# Fitting a Nanobody to Proteasome Assembly Chaperone 4

To cover a protein surface, a binder must displace its water and offer something in return. This site on proteasome assembly chaperone 4 from Clupeocephala mixes aliphatic and aromatic side chains with polar groups across several strands and loops. The problem is to match each part in both shape and chemistry.

Target sequence: MNMENGACSGQSAVEAIGVHDFSEKLLEQVVHFHVMKLTGGFFLWVGASPVLSNLAVSMNSKFDSMPLSTLVLGDSSDTTPNSLAQRLTKKTKKQVFVSYNLPVTDSNLTLLVENRIRKEMELHPDKF

Starting nanobody: QVQLVESGGGLVQPGGSLRLSCAASGINLLLFLVGWYRQAPGKQRELVARSILPPFTSYADSVKGRFTISRDNDKSTVYLQMNSLKPEDTAVYYCNIINLAAVFSGNAESWGQGTQVTVSS

Co-folded model of the target and the binder:
Amino acid sequence: MNMENGACSGQSAVEAIGVHDFSEKLLEQVVHFHVMKLTGGFFLWVGASPVLSNLAVSMNSKFDSMPLSTLVLGDSSDTTPNSLAQRLTKKTKKQVFVSYNLPVTDSNLTLLVENRIRKEMELHPDKF
Amino acid sequence: QVQLVESGGGLVQPGGSLRLSCAASGINLLLFLVGWYRQAPGKQRELVARSILPPFTSYADSVKGRFTISRDNDKSTVYLQMNSLKPEDTAVYYCNIINLAAVFSGNAESWGQGTQVTVSS
Repeated sequence: MNMENGACSGQSAVEAIGVHDFSEKLLEQVVHFHVMKLTGGFFLWVGASPVLSNLAVSMNSKFDSMPLSTLVLGDSSDTTPNSLAQRLTKKTKKQVFVSYNLPVTDSNLTLLVENRIRKEMELHPDKF
Repeated sequence: QVQLVESGGGLVQPGGSLRLSCAASGINLLLFLVGWYRQAPGKQRELVARSILPPFTSYADSVKGRFTISRDNDKSTVYLQMNSLKPEDTAVYYCNIINLAAVFSGNAESWGQGTQVTVSS
């Protein structure tokens, strides 16, 4: 039986294990990162101020090499939360929840943010 | 489907307070997007407040600073504290939850039946 199917019966089998916060200045912007480690996954919030603009969820697909991803909250024309969640699921093989709360006007910022997340995963793998 | 039961509505004078509760059938709400919506007569249902994980909340502009969403994940209960109530807040208030662990299964969302809030002198 697929664990996702059992856990997806509408009942929470997921528990928070810990919280990890860090910040970095990227392209003149102080970016804050909030990670909540969960059973089988993690939640990642990225932003400059305490706003909640969107939420994407990604998980592995047994039928496709690309992870499944859907936008639960936010503007469907903004693909960044989905794309980031997919890439992190592909890297970690975990269910990933992403809220991305930075302006989308600077594509270089998005790349730097992802690289910084990947660096943190390397430095503190137990927090993800 | 999770059953949701709202309570705490009623009649209140302008400037008063109410606390709405939403009981979910004995499940831990940690990985749920939870929210309160409202619908006034003749209008579409609109978002009032939403919570994903502490401290991440969002509010409709019309209620910011007056309403506070909260939750007790272990008691499977979502709350809406409503202060400084105005006649414009008169509506049926609905609890909504989305199981974020189940969004790909097509069975993630549940709604309550609603509780009436009436603000009038």

All structures and binding outcomes here are computed, and none has been measured. Residues are numbered sequentially along each chain, without an antibody numbering scheme. Each mutant is made from and compared with the parent, the best design so far.

## 1. F104W

What does F104W do to binding?

Prediction: It impairs it.

In the binder's CDR3, Phe104 rests against target Val57, Ser58, Met59, Leu68, Ser69 and Thr70. Tryptophan reaches the same residues, but the binder shifts, separating its Phe56 from target Leu52 and its Leu100 from target Val72. The larger ring seems to fit only at a cost elsewhere.

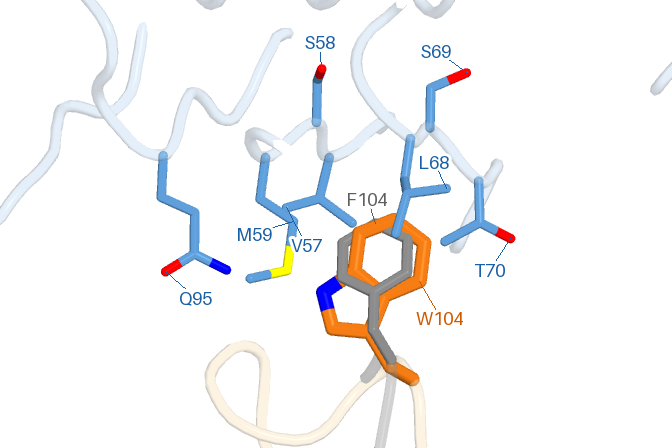
F104W beside target Val57, Met59, Leu68 and Thr70, with the old side chain gray, the new one orange and target residues blue. Only one of the repeated predictions is pictured each time, with dashes for its possible hydrogen bonds; the text counts only contacts that most of the models share.

## 2. F104Q

Does F104Q raise binding?

Prediction: It doesn't; it lowers it sharply.

Glutamine puts a polar amide where the ring covers target Val57, Met59 and Leu68. The mutant cannot be placed reliably, so its contacts are unknown, but an amide is probably a poor partner for these nonpolar side chains.

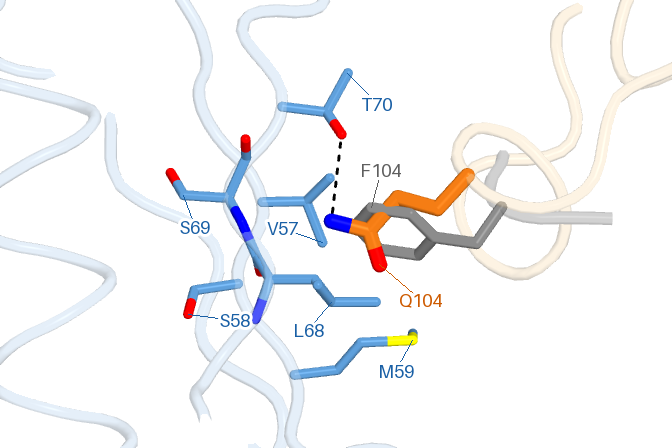
F104Q with target Val57, Met59, Leu68 and Thr70.

## 3. L30F

What effect does L30F have on affinity?

Prediction: Affinity increases.

Leu30 in the binder's CDR1 meets target Glu15 and Ala16. Phenylalanine keeps both and adds Ala13, Val14 and Leu38, so the broader side chain plausibly buries more surface between the target's loop and strand. This mutant becomes the parent.

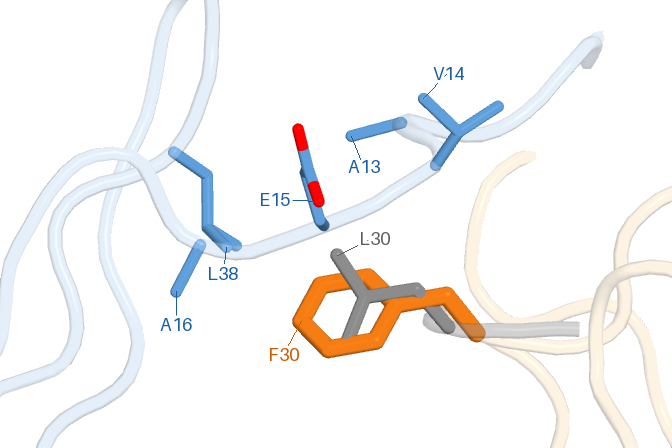
L30F with target Ala13, Val14, Glu15, Ala16 and Leu38.

## 4. F56Y

How is binding affected by F56Y?

Prediction: Negatively.

Phe56 in the binder's CDR2 lies among target His34, Phe43, Trp45 and Leu52. Tyrosine loses the His34 contact, and binder Ile98 loses its packing against target Val72. The added hydroxyl may be hard to accommodate in this largely aromatic cluster.

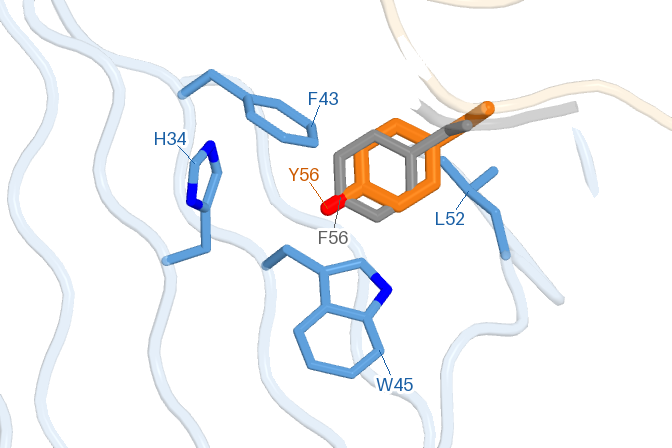
F56Y with target His34, Phe43, Trp45 and Leu52.

## 5. L33I

Would L33I be a step backward for this binder?

Prediction: No, a step forward.

Leu33 in CDR1 only grazes target Val72, whereas isoleucine settles against target Leu73. Binder Leu31 gains target Val14, although binder Phe56 and Phe104 lose target His34 and Ser58, respectively. The side chains are isomers, which suggests that the position of the branch matters. The swap is carried forward.

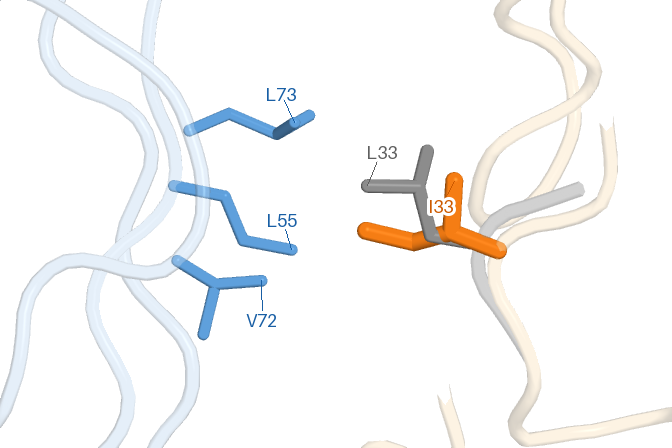
L33I with target Leu55, Val72 and Leu73.

## 6. P55I

What does P55I do to binding?

Prediction: It weakens it.

Pro55 in CDR2 brushes target His34. Isoleucine makes firmer contact with target Met36, but the binder moves. Proline restricts the backbone, and its influence on loop shape may be worth more than the new contact.

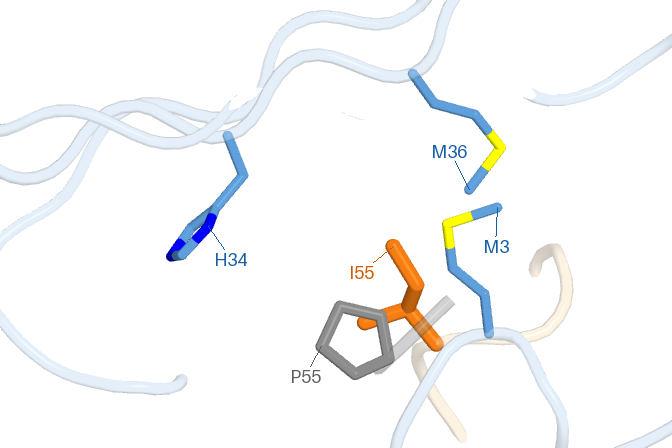
P55I with target Met3, His34 and Met36.

## 7. L53Y

Does L53Y strengthen binding?

Prediction: It doesn't; it lowers it.

Leu53 in CDR2 contacts target Phe43. Tyrosine keeps that contact, adds target Met36 and hydrogen-bonds to target His34. The binder repositions, gaining contacts with target Leu55, Phe43 and Pro50, while its Ile52 leaves target Leu73 and its Phe56 leaves target Leu52. In this parent, the rearrangement apparently costs more than the hydrogen bond returns.

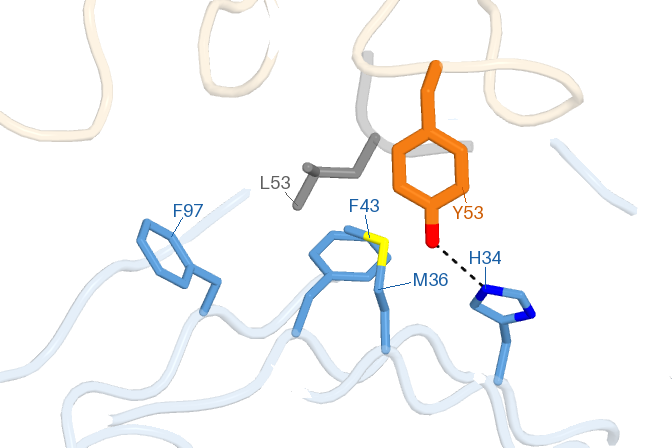
L53Y with target His34, Met36, Phe43 and Phe97.

## 8. A102K

What effect does A102K have on affinity?

Prediction: None that is discernible.

Neither alanine nor lysine at this CDR3 position holds a consistent contact with the target, so the charge probably stays in water. Binder Phe104 regains target Ser58 without evident benefit, and the parent is unchanged.

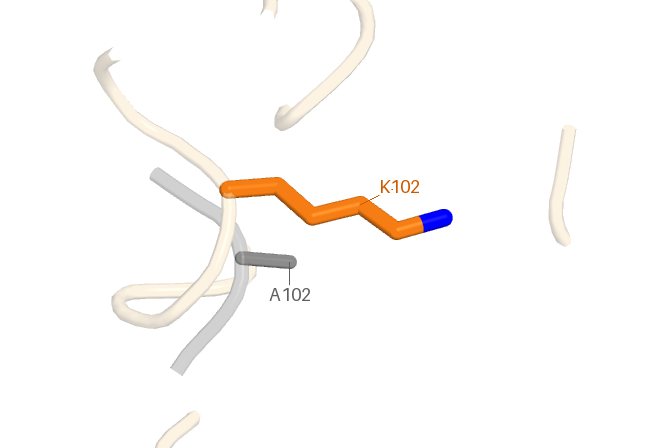
A102K, with no target residue near enough to draw.

## 9. F56L, I98M and A101N

How is binding affected by F56L, I98M and A101N together?

Prediction: Very negatively.

Binder Leu56 keeps target Phe43 and Leu52 but loses Trp45. In CDR3, positions 98 and 101 still only skim target Val72 and Gln95, respectively. The binder shifts, its Ile33 gaining target Leu55 and its Leu31 losing target Val14. Losing the ring beside Trp45 is a plausible cause, but no swap is isolated.

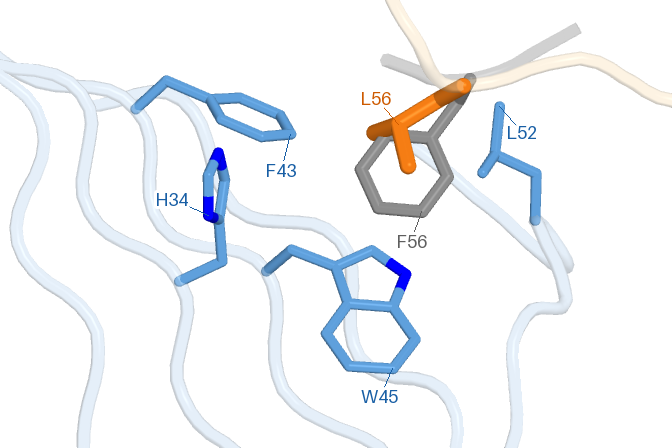
F56L with target His34, Phe43, Trp45 and Leu52.

## 10. I52L

Would I52L be a step backward?

Prediction: Yes, binding worsens.

Ile52 in CDR2 bridges target Leu52 and Leu73. Leucine trades Leu73 for target Phe43 and Leu55 as the pose changes, and binder Ile33 and Phe104 pick up target Leu55 and Ser58, respectively. With these gains, the contacts alone do not explain the decline.

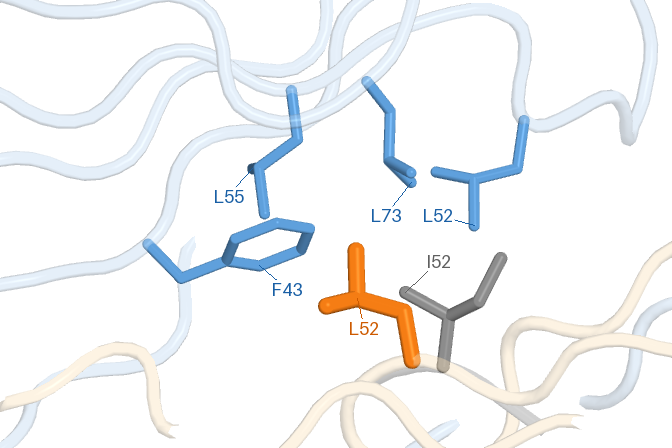
I52L with target Phe43, Leu52, Leu55 and Leu73.

## 11. F104L

What does F104L do to binding?

Prediction: It impairs it severely.

Leucine at this CDR3 position still reaches target Val57, Met59, Ser69 and Thr70, but loses Leu68. Being nonpolar appears insufficient here: the patch seems to need the reach and flat face of a phenyl ring.

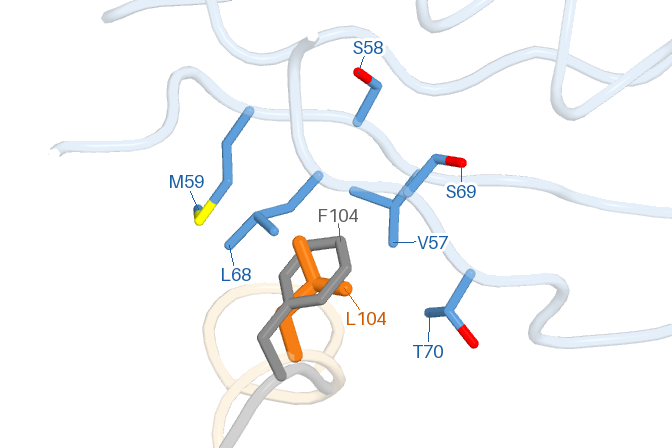
F104L with target Val57, Met59, Leu68, Ser69 and Thr70.

## 12. L53F, L100W and A101F

Do L53F, L100W and A101F together raise binding?

Prediction: They don't; they lower it greatly.

In the parent, binder Leu53 meets target Phe43, binder Leu100 nestles among target Leu55, Val72 and Phe97, and binder Ala101 grazes target Gln95. With all three enlarged to aromatics, no dependable binding arrangement emerges. Crowding around position 100 is possible, but the blame cannot be assigned.

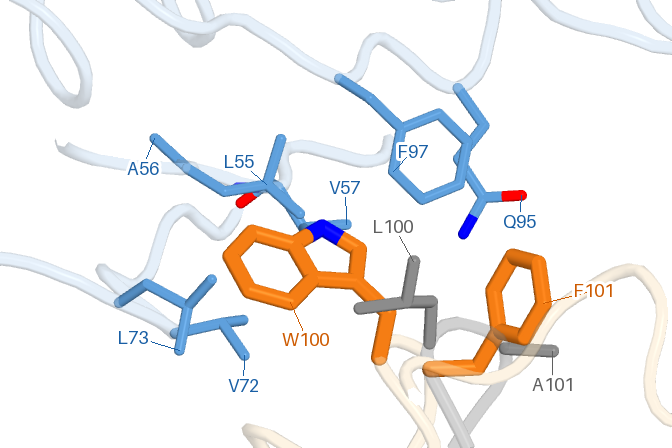
L100W and A101F laid onto the parent's pose, with target Leu55, Val72, Gln95 and Phe97.

## 13. F30Y

What effect does F30Y have on affinity?

Prediction: Affinity decreases.

In this parent, Phe30 of CDR1 spans target Val14, Glu15, Ala16, Met36 and Leu38. Tyrosine retains only Leu38, although binder Phe56 regains target His34. A hydroxyl is costly to bury without a partner, which may turn the ring away from the target's loop.

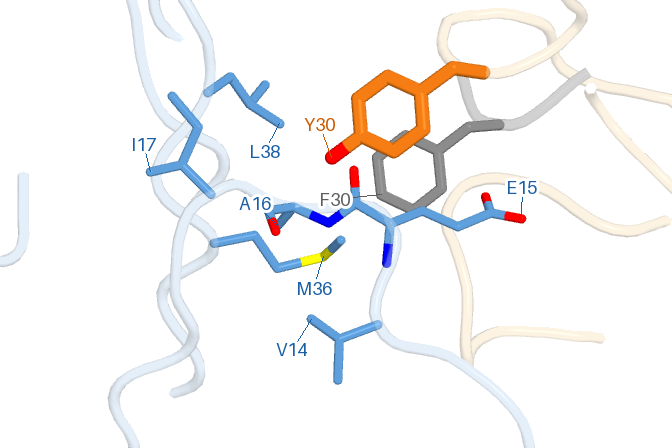
F30Y with target Val14, Glu15, Ala16, Met36 and Leu38.

## 14. F32K, L53Y and A101L

How is binding affected by F32K, L53Y and A101L together?

Prediction: Positively.

Position 32 in CDR1 has no lasting target contact before or after. Binder Tyr53 keeps target Phe43, adds Met36, and both leans on and hydrogen-bonds to His34. Binder Leu101 reaches target Val14, whereas alanine only brushes target Gln95.

The pose shifts too. Binder Arg50 hydrogen-bonds to the backbone of target Leu52, and binder Leu31 and Ile33 gain target Leu38 and Leu55, respectively. As in mutant 7, binder Ile52 loses target Leu73 and binder Phe56 loses target Leu52.

Because L53Y alone is predicted to weaken this same parent, the gain seems to require at least one of its companions. All three swaps pass into the new parent.

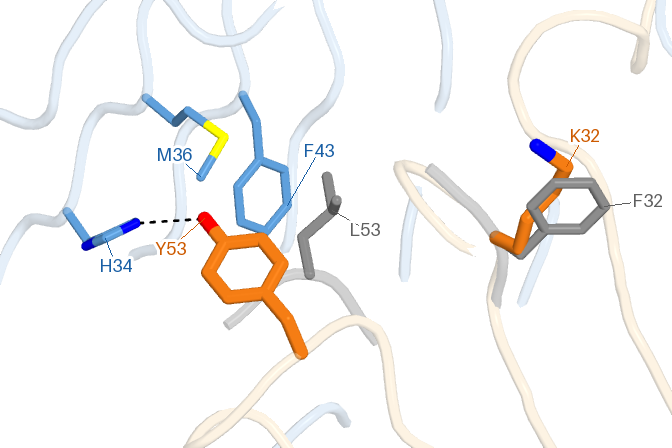
L53Y and F32K with target His34, Met36 and Phe43, the old binder laid onto the new pose.

## 15. L31M, Y53F and F104V

Would L31M, Y53F and F104V together be a step backward?

Prediction: Yes, binding becomes much worse.

Binder Met31 keeps target Leu38 and exchanges Val14 for Phe97. Binder Phe53, lacking the hydroxyl, loses target His34. Binder Val104 retains only Met59 of the target patch that phenylalanine covers. A new backbone hydrogen bond joins binder Thr57 to target Leu52 but does not rescue the mutant. Earlier swaps at 104 make valine a likely contributor, though the others may share the cost.

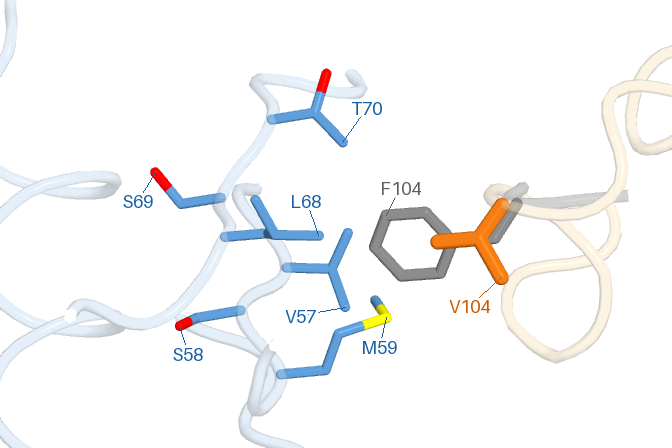
F104V with target Val57, Met59, Leu68 and Thr70.

## 16. F30L, Y53L and L101A

What do F30L, Y53L and L101A together do to binding?

Prediction: They impair it greatly.

Each swap restores a starting residue. Binder Leu30 gives up the ring's broad contact and just skims target Met36, binder Leu53 loses target His34, and binder Ala101 falls short of target Val14. Binder Arg50 also loses its hydrogen bonds to the backbone of target Leu52 and Ser53, and binder Phe56 leaves target Pro50. The damage may well be shared among these losses.

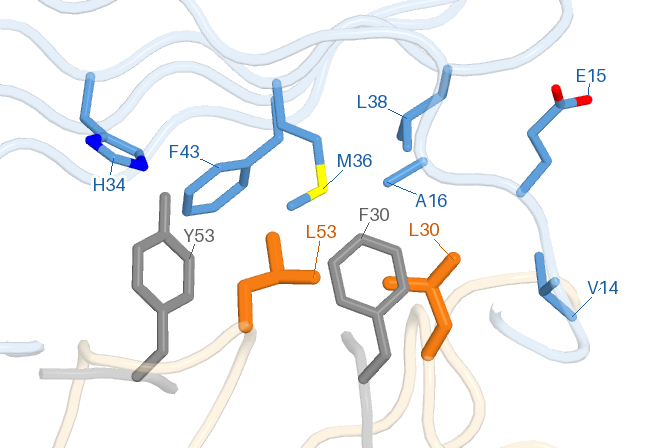
F30L and Y53L with target Val14, His34, Met36, Leu38 and Phe43.

## 17. L100Q

Does L100Q raise binding?

Prediction: It doesn't; it lowers it steeply.

Leu100 in CDR3 sits among target Leu55, Val72 and Phe97. The glutamine mutant has no trustworthy pose from which to read contacts. Since the side chains are similar in size, polarity is the likely problem: these target side chains offer an amide no good hydrogen-bond partner.

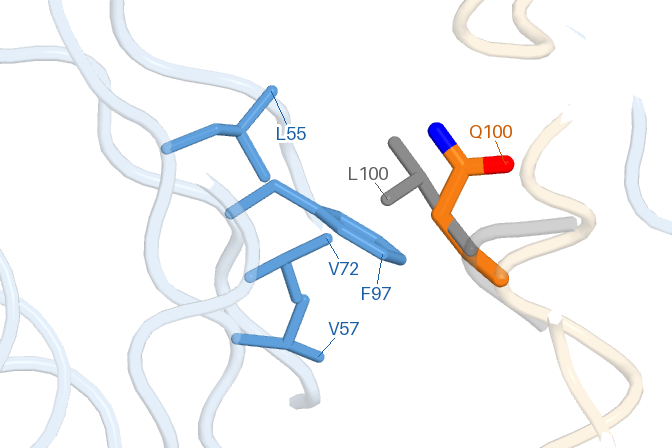
L100Q laid onto the parent's pose, with target Leu55, Val57, Val72 and Phe97.

## What this target wants

The best design is mutant 14, which carries L30F, F32K, L33I, L53Y and A101L. It is predicted to bind far better than the starting nanobody, and its interface is modelled with confidence.

Final sequence: QVQLVESGGGLVQPGGSLRLSCAASGINLFLKIVGWYRQAPGKQRELVARSIYPPFTSYADSVKGRFTISRDNDKSTVYLQMNSLKPEDTAVYYCNIINLLAVFSGNAESWGQGTQVTVSS

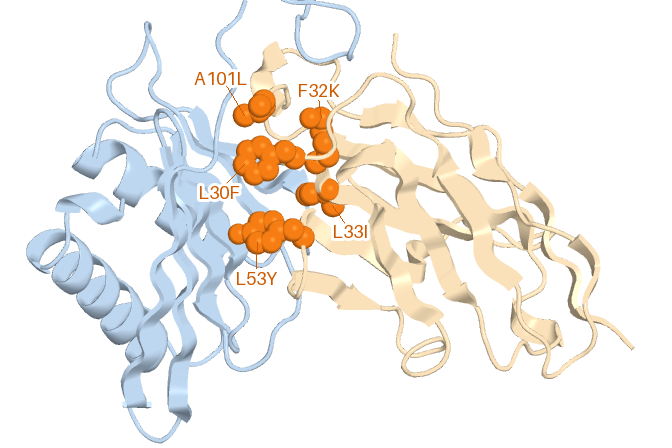
The final complex, with the target pale blue, the binder pale orange and side chains that differ from the start as orange spheres.

The predictions favor a closely fitted, mostly nonpolar surface drawn from all three CDRs. In CDR3, they favor Phe104 across the target strands bearing Val57, Met59 and Leu68, and an aliphatic Leu100 against target Leu55, Val72 and Phe97. In CDR1, they favor Phe30 between target Val14 and Leu38, and a β-branched Ile33 beside target Leu73. In CDR2, they favor keeping Ile52, Pro55 and the plain ring of Phe56 next to target Phe43 and Trp45.

The modelled polar contacts have specific partners: binder Arg50 and Ser58 hydrogen-bond to the target backbone around Leu52, and binder Tyr53 to target His34. That tyrosine is favored in combination with binder Lys32 and Leu101, but not as a lone swap.

The predictions disfavor amides at binder positions 100 and 104, hydroxyls on the rings at 30 and 56, and either a larger ring or a smaller aliphatic side chain at 104.